# Designing a minibinder against a SecA DEAD-like N-terminal domain-containing protein

The target is a SecA DEAD-like N-terminal domain-containing protein from Candidatus Collierbacteria, and the sequence used may be just one domain of it. The site is largely helical, with hydrophobic side chains among polar and charged ones.

Target sequence: MKLSQVSDKIKKLWSQFVSALAKNEINARLKAISTIFPEFRTMLNERMAIDAAAAKADAKERVALLAEIAAIDEKLKGHKDFEEATKLLLAK

Starting binder, 65 residues: SEELVEEIEELIDRAASSKMSSEQADFFAMIIELYARSKGVDPELLRRIIRRLRELRAEVERDNQ

The two are predicted to dock like this:
């Protein structure tokens, strides 16, 4: 009976662990991307900051900021880590 | 192409069920938008994806206040 009691406890702990992973799976993937591809994440941070500035800008300033966004987006799409980062996020 | 969009929207739904900081939601939304653009998703479908991502970011921001 000791072995069956240990087996049940291990199964319960495994179930709790799997449930916690499912609840946070997207967050875990985002963390992994930031840890594995820090240069890519830094460029994304720059893009996000310009996006926030564009939301507050007047029409003339916004045109310039949108041009910067387009340039950064091309660099991000051509970045050596882009495909692997998206694969990690989209994994089934 | 509709299959790709369905997969993206399913991922957005799963992200909405996650406990995200506003920064994580912005990061998620940016990667998904770039991915959809890189795959040449039809402009109408891309606008739908961007709307869903905007809704996610707003919900997360509200939940974190």
């Amino acid at each position: 009976m000791k072995l069956s009691q240990v087996s049940d406890k291990i199964k319960k702990l495994w179930s709790q662990f799997v449930s916690a992973l499912a609840k946070n799976e997207i967050n875990a993937r985002l963390k992994a991307i930031s840890t594995i591809f820090p240069e890519f994440r830094t460029m994304l941070n720059e893009r996000m900051a310009i996006d926030a500035a564009a939301a507050k800008a007047d029409a003339k300033e916004r045109v310039a900021l949108l041009a910067e966004i387009a340039a950064i987006d091309e660099k991000l799409k051509g970045h050596k880590d882009f495909e692997e980062a998206t694969k990690l996020l989209l994994a089934k | 192409s509709e299959e790709l969009v369905e997969e993206i929207e399913e991922l957005i739904d799963r992200a909405a069920s996650s406990k995200m900081s506003s920064e994580q939601a912005d990061f998620f939304a940016m990667i998904i938008e770039l991915y959809a653009r890189s795959k040449g998703v039809d402009p109408e479908l891309l606008r739908r994806i961007i709307r869903r991502l905007r809704e996610l970011r707003a919900e997360v921001e509200r939940d974190n206040q």

The binder initially engages the target through its first two helices and the loop between them. Each round tests a substitution on the best design so far, the incumbent, and only improvements carry forward. All complexes here are computed models, and the outcomes drawn from them are predictions rather than measurements.

## Round 1: Q24->L

Binder Q24, in helix 2, grazes target N27 and L30. Leucine brings a large predicted loss. It packs against target L30 and K31, but the backbone hydrogen bond between binder K19 and target N27 disappears. The extra packing may come at the expense of the loop's position.

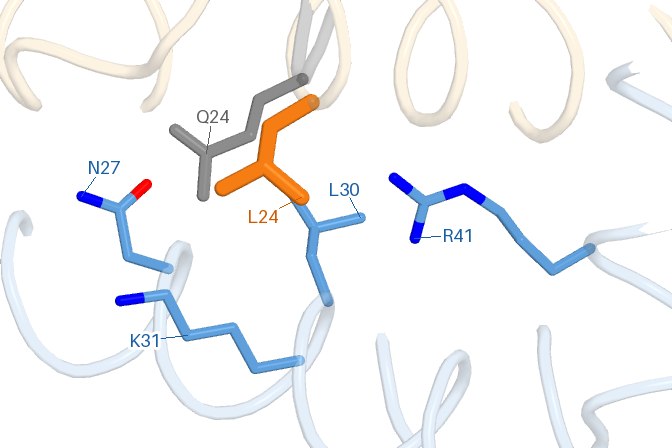
Q24->L beside target N27, L30, K31 and R41, with the old side chain gray, the new one orange and target residues blue. Dashes in these pictures mark polar contacts in a single prediction; the discussion ignores those that don't recur across predictions.

## Round 2: S38->G

Binder S38, farther along helix 2, rests against target K77 and F82. With glycine, the modelled interface deteriorates sharply, and no reliable binding position emerges. Glycine probably removes a small contact surface while loosening the helix.

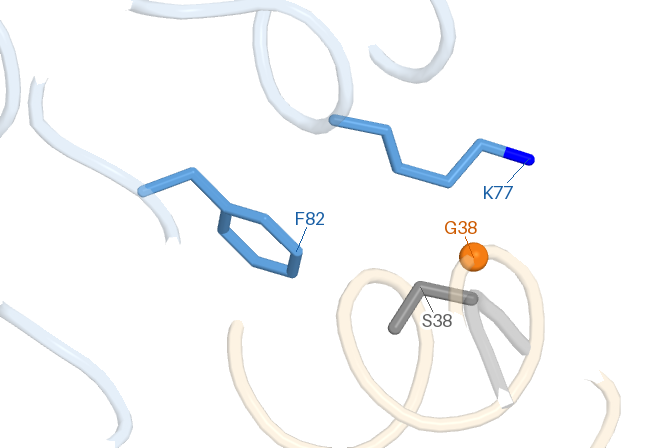
S38->G laid onto the incumbent's pose, near target K77 and F82.

## Round 3: L11->G

From helix 1, binder L11 packs against target I26, L89 and L90. The substitution causes a large predicted loss. Glycine only brushes target L90, and binder I32 and S38 lose packing too. New contacts from binder R14 and Q24 apparently cannot offset the gap in this hydrophobic cluster.

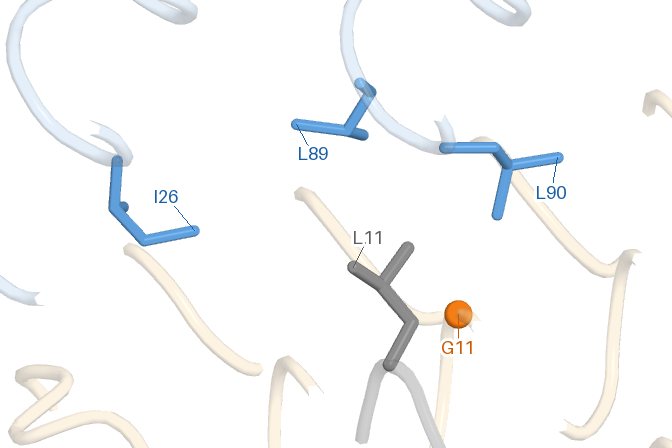
L11->G with target I26, L89 and L90.

## Round 4: I32->R

Binder I32, in helix 2, lies against target L89. Arginine makes the modelled interface much worse, leaving the binder's placement uncertain. A long, charged side chain is probably a poor partner for this leucine.

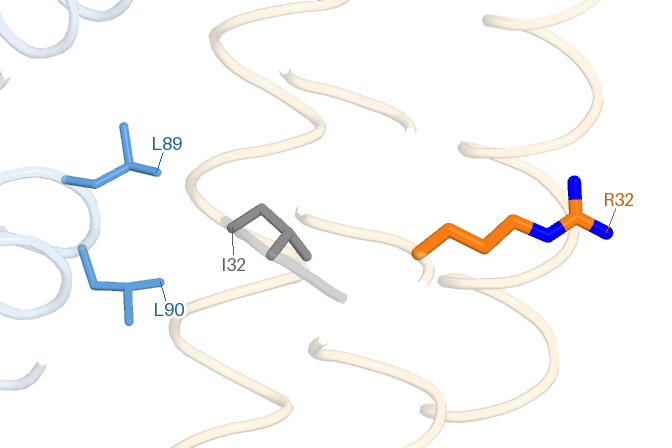
I32->R superimposed on the incumbent's pose, beside target L89 and L90.

## Round 5: L34->K

Binder L34 reaches from helix 2 to target D73, L76, K77's surroundings and F82, packing on the aspartate, leucine and phenylalanine. The predicted loss with lysine is large, and no dependable complex forms. Although lysine could in principle pair with target D73, the position seems to need nonpolar packing more.

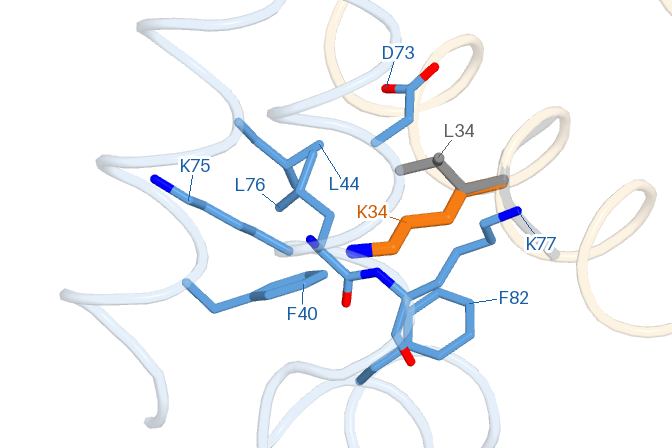
L34->K laid onto the incumbent's pose, with target residues including D73, L76, K77 and F82.

## Round 6: L34->E

Glutamate now replaces the binder leucine that contacts target D73, L76 and F82. The modelled interface again deteriorates severely, with no trustworthy pose. Since both charges fail, placing a charge against the hydrophobic residues is a likelier problem than its sign.

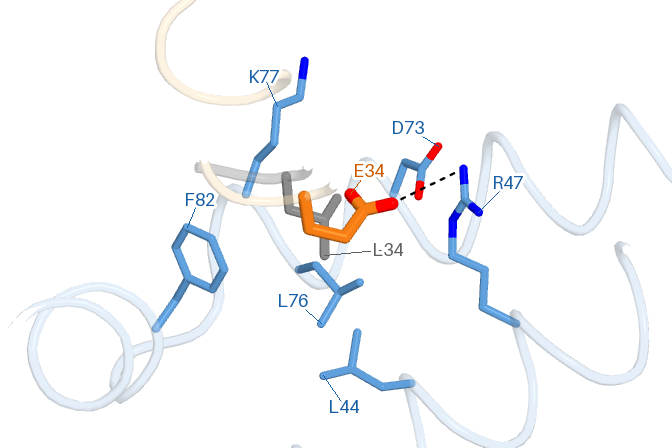
L34->E among target L44, R47, D73, L76, K77 and F82.

## Round 7: Y35->F

Binder Y35, in helix 2, packs against target T86 and L90. Removing its hydroxyl produces a large predicted loss and leaves the docking unresolved. The contacts do not explain this, as the tyrosine shows no hydrogen bond to the target.

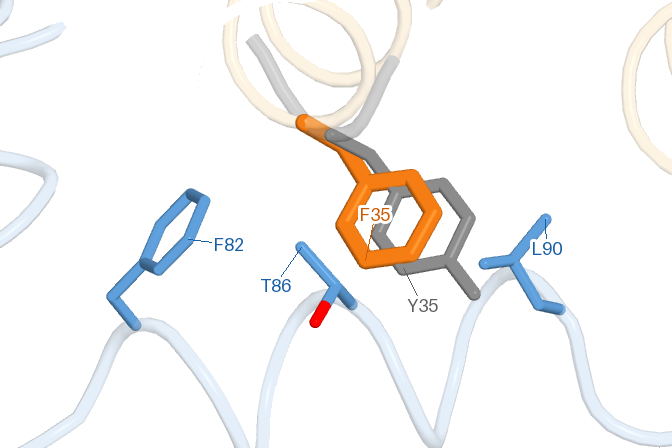
Y35->F near target F82, T86 and L90.

## Round 8: K19->E

Binder K19, in the loop, forms a backbone hydrogen bond with target N27. Reversing its charge leaves the prediction essentially unchanged, so lysine stays. Glutamate only skims target K23 and N27, which suggests that neither side chain contributes much.

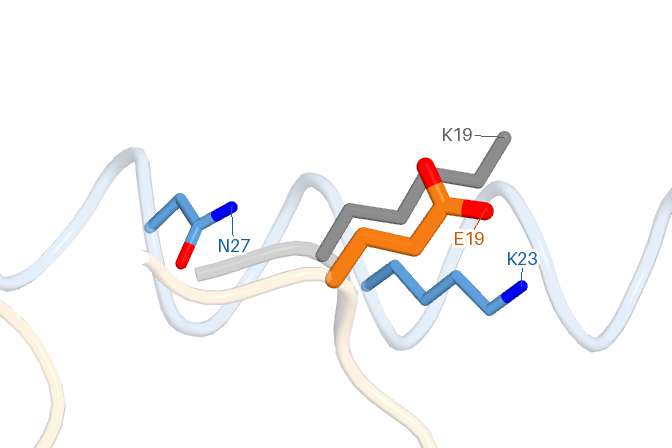
K19->E beside target K23 and N27.

## Round 9: A15->S

Binder A15, in helix 1, lightly touches target I26. Serine gives a large predicted loss, with no convincing placement of the binder. So faint a contact hardly explains this, though a hydroxyl may be unwelcome beside the isoleucine.

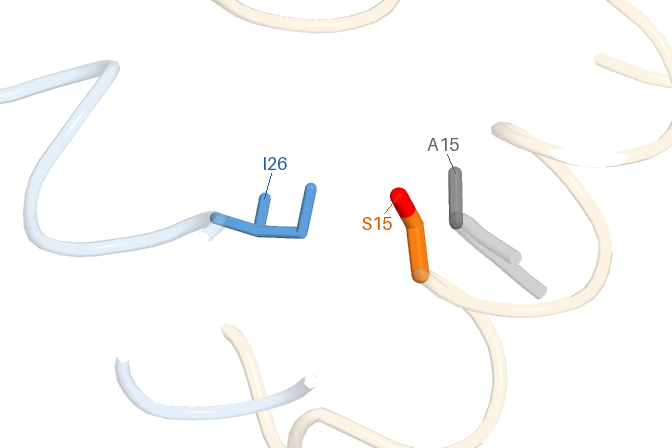
A15->S next to target I26.

## Round 10: D26->S

Binder D26, in helix 2, makes glancing contact with target M48. The modelled interface improves with serine, and this design becomes the incumbent.

The serine packs against target M48, plausibly because a small, neutral group suits methionine better than a carboxylate does. Binder S18 gains a hydrogen bond to the backbone of target N27, and binder M20 and Q24 pack on that asparagine. Meanwhile binder F27 loses its packing on target L30, as does binder S38 on target K77. The benefit may therefore come partly from a shift in how the binder sits.

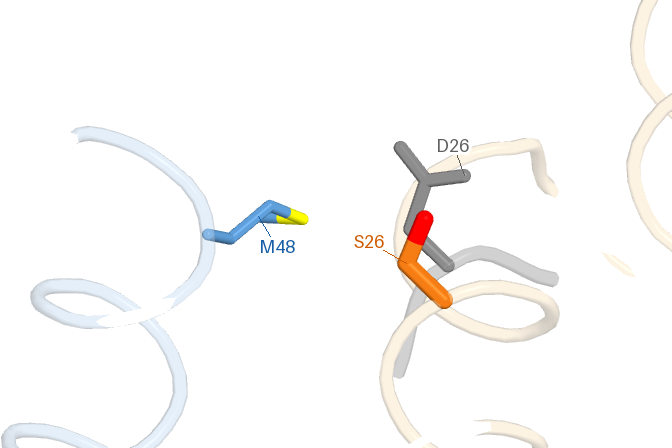
D26->S next to target M48.

## Round 11: S18->I

In the incumbent's loop, binder S18 hydrogen-bonds to target N27, including its backbone. Isoleucine leads to a large predicted loss, and the model settles on no credible pose. Its side chain cannot form hydrogen bonds, which this position probably needs.

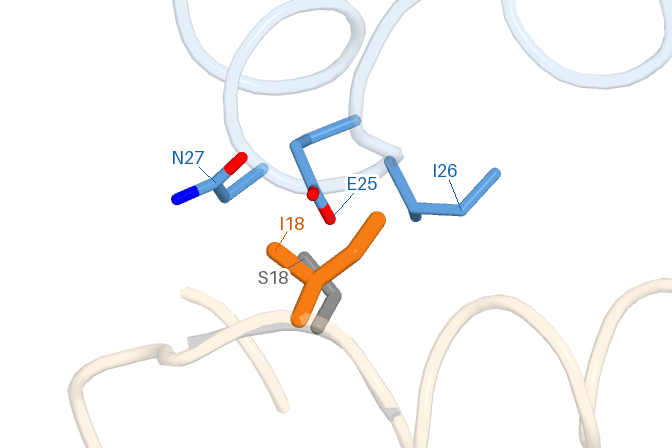
S18->I placed on the incumbent's pose, near target E25, I26 and N27.

## Round 12: F28->V

Binder F28, in helix 2, contacts target I26, L30 and L89. With valine the modelled interface deteriorates badly, and the binding arrangement becomes uncertain. Valine is hydrophobic but likely too short to span these three residues.

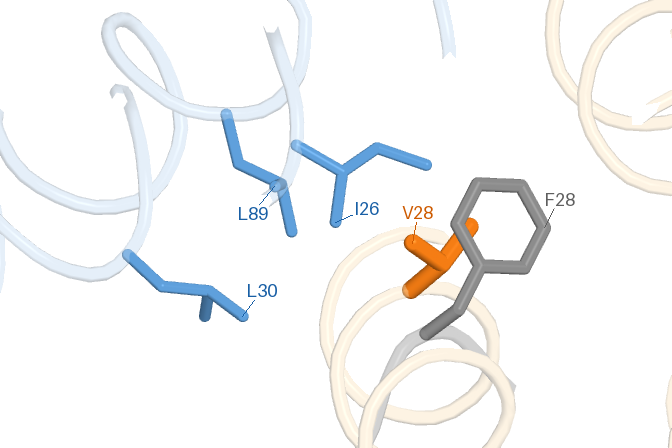
F28->V with target I26, L30 and L89.

## Round 13: E23->S

Binder E23, in helix 2, pairs with target R41 in the starting design but only grazes target N45 and M48 in the incumbent. Serine nonetheless incurs a large predicted loss.

It just reaches target M48. Binder S18 and Q24 lose contacts with target N27, and binder F27 moves from target N45 back to target L30. Binder L11 and S38 gain some packing. This partly reverses the rearrangement of round 10, so the glutamate may matter indirectly.

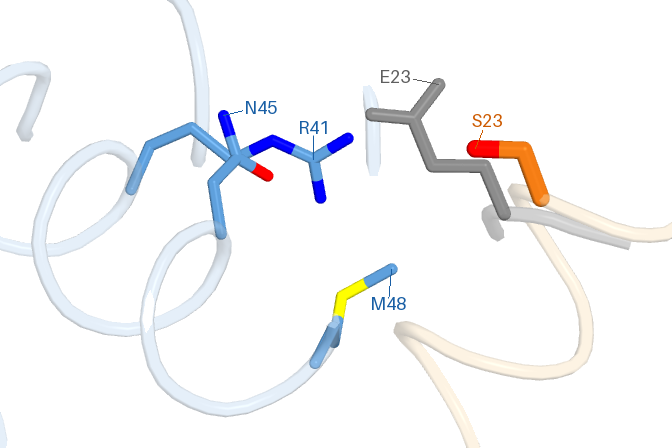
E23->S near target R41, N45 and M48.

## Round 14: L34->S

In the incumbent, binder L34 packs against target D73, L76, K77 and F82. The predicted loss with serine is severe, and no reliable complex emerges. Avoiding charge is not enough: serine probably leaves too much of the space empty.

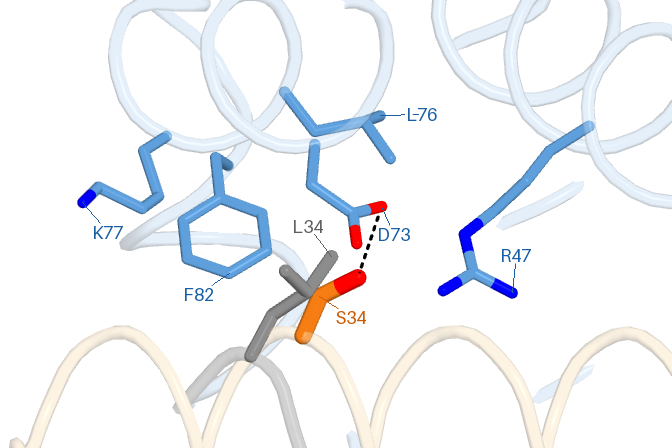
L34->S among target R47, D73, L76, K77 and F82.

## Round 15: Q24->M

Binder Q24 now hydrogen-bonds to the backbone of target N27 and packs on target N27 and L30. The modelled interface is far poorer with methionine.

Only the packing on target L30 survives at this position. Binder R14 gains a salt bridge with target E25, but binder A15 and S26 lose packing, and binder S18 loses its bond to the backbone of target N27. Like leucine, methionine seems to unsettle the polar contacts around that asparagine.

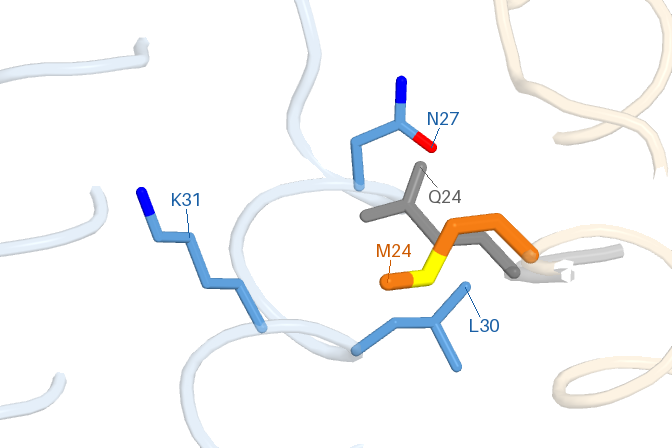
Q24->M beside target N27, L30 and K31.

## Round 16: L34->F

Phenylalanine replaces binder L34 against target D73, L76, K77 and F82. A large predicted loss follows, again without a dependable pose. With charged, small and aromatic replacements all failing, the position appears to need leucine's shape as well as its hydrophobicity.

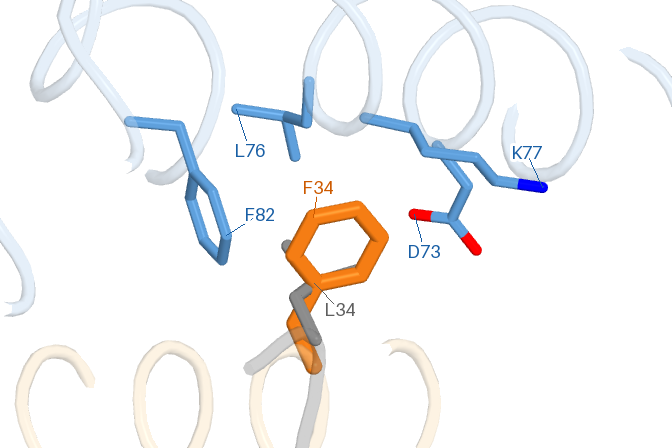
L34->F with target D73, L76, K77 and F82.

## Round 17: S18->E

Glutamate takes the place of binder S18, the loop residue hydrogen-bonded to target N27. The result is a predicted gain, and the substitution is kept.

Glutamate retains the bonds to target N27, adds one to the backbone of target I26, and packs against target E25 and I26. Its longer reach and carboxylate probably suit the exposed backbone NH groups here, which isoleucine could not satisfy. Elsewhere, binder R57 in helix 3 gains a salt bridge with target D51, while binder Q24 stops packing on target N27.

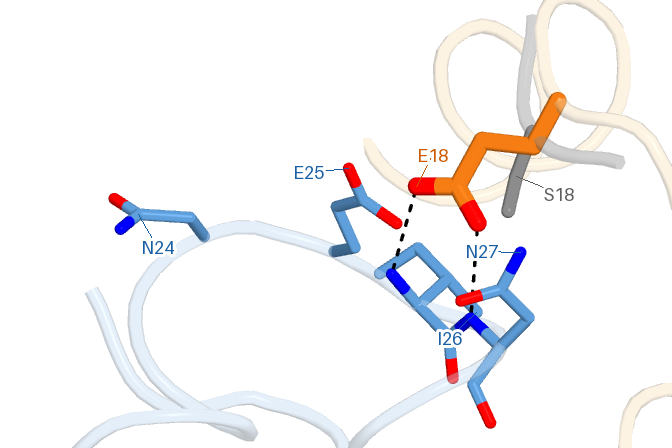
S18->E beside target N24, E25, I26 and N27.

## The resulting design

The best design carries S18->E/D26->S. Its interface is confidently modelled and predicted to be better than the starting one.

Final sequence: SEELVEEIEELIDRAASEKMSSEQASFFAMIIELYARSKGVDPELLRRIIRRLRELRAEVERDNQ

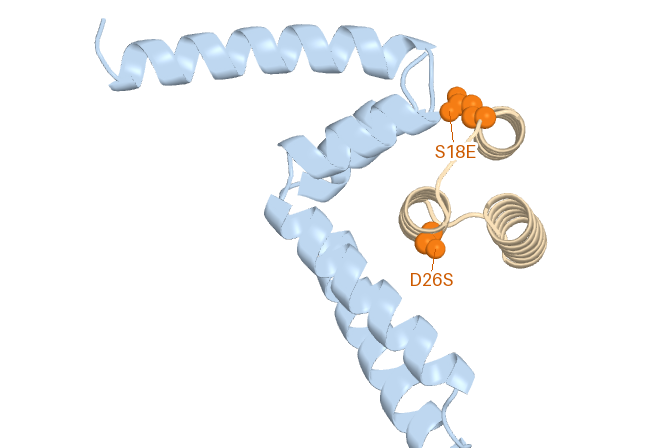
The whole final complex, with the target pale blue, the binder pale orange and the side chains that differ from the start as orange spheres.

## What the target wants

The predictions favor a well-fitted hydrophobic face. Binder L11 and F28 provide bulk against target I26 and L89, with binder I32 also on L89. Binder position 34 favors leucine against target L76 and F82. Nearby, the models prefer tyrosine over phenylalanine at binder position 35 and serine over glycine at 38, while helix 1 does better with alanine than serine at 15. Binder F27, M30 and I31 pack around target L44, though their contributions remain untested.

Around target I26 and N27, the predictions favor hydrogen-bonding side chains: glutamate at binder position 18 and glutamine at 24. Beside target M48, they prefer serine to aspartate at binder position 26, yet glutamate to serine at 23. Binder position 19 tolerates either charge tried.

The changes that the models disfavor are shrinking or charging the hydrophobic contacts, enlarging binder L34, and replacing the polar partners of target N27 with hydrophobic side chains.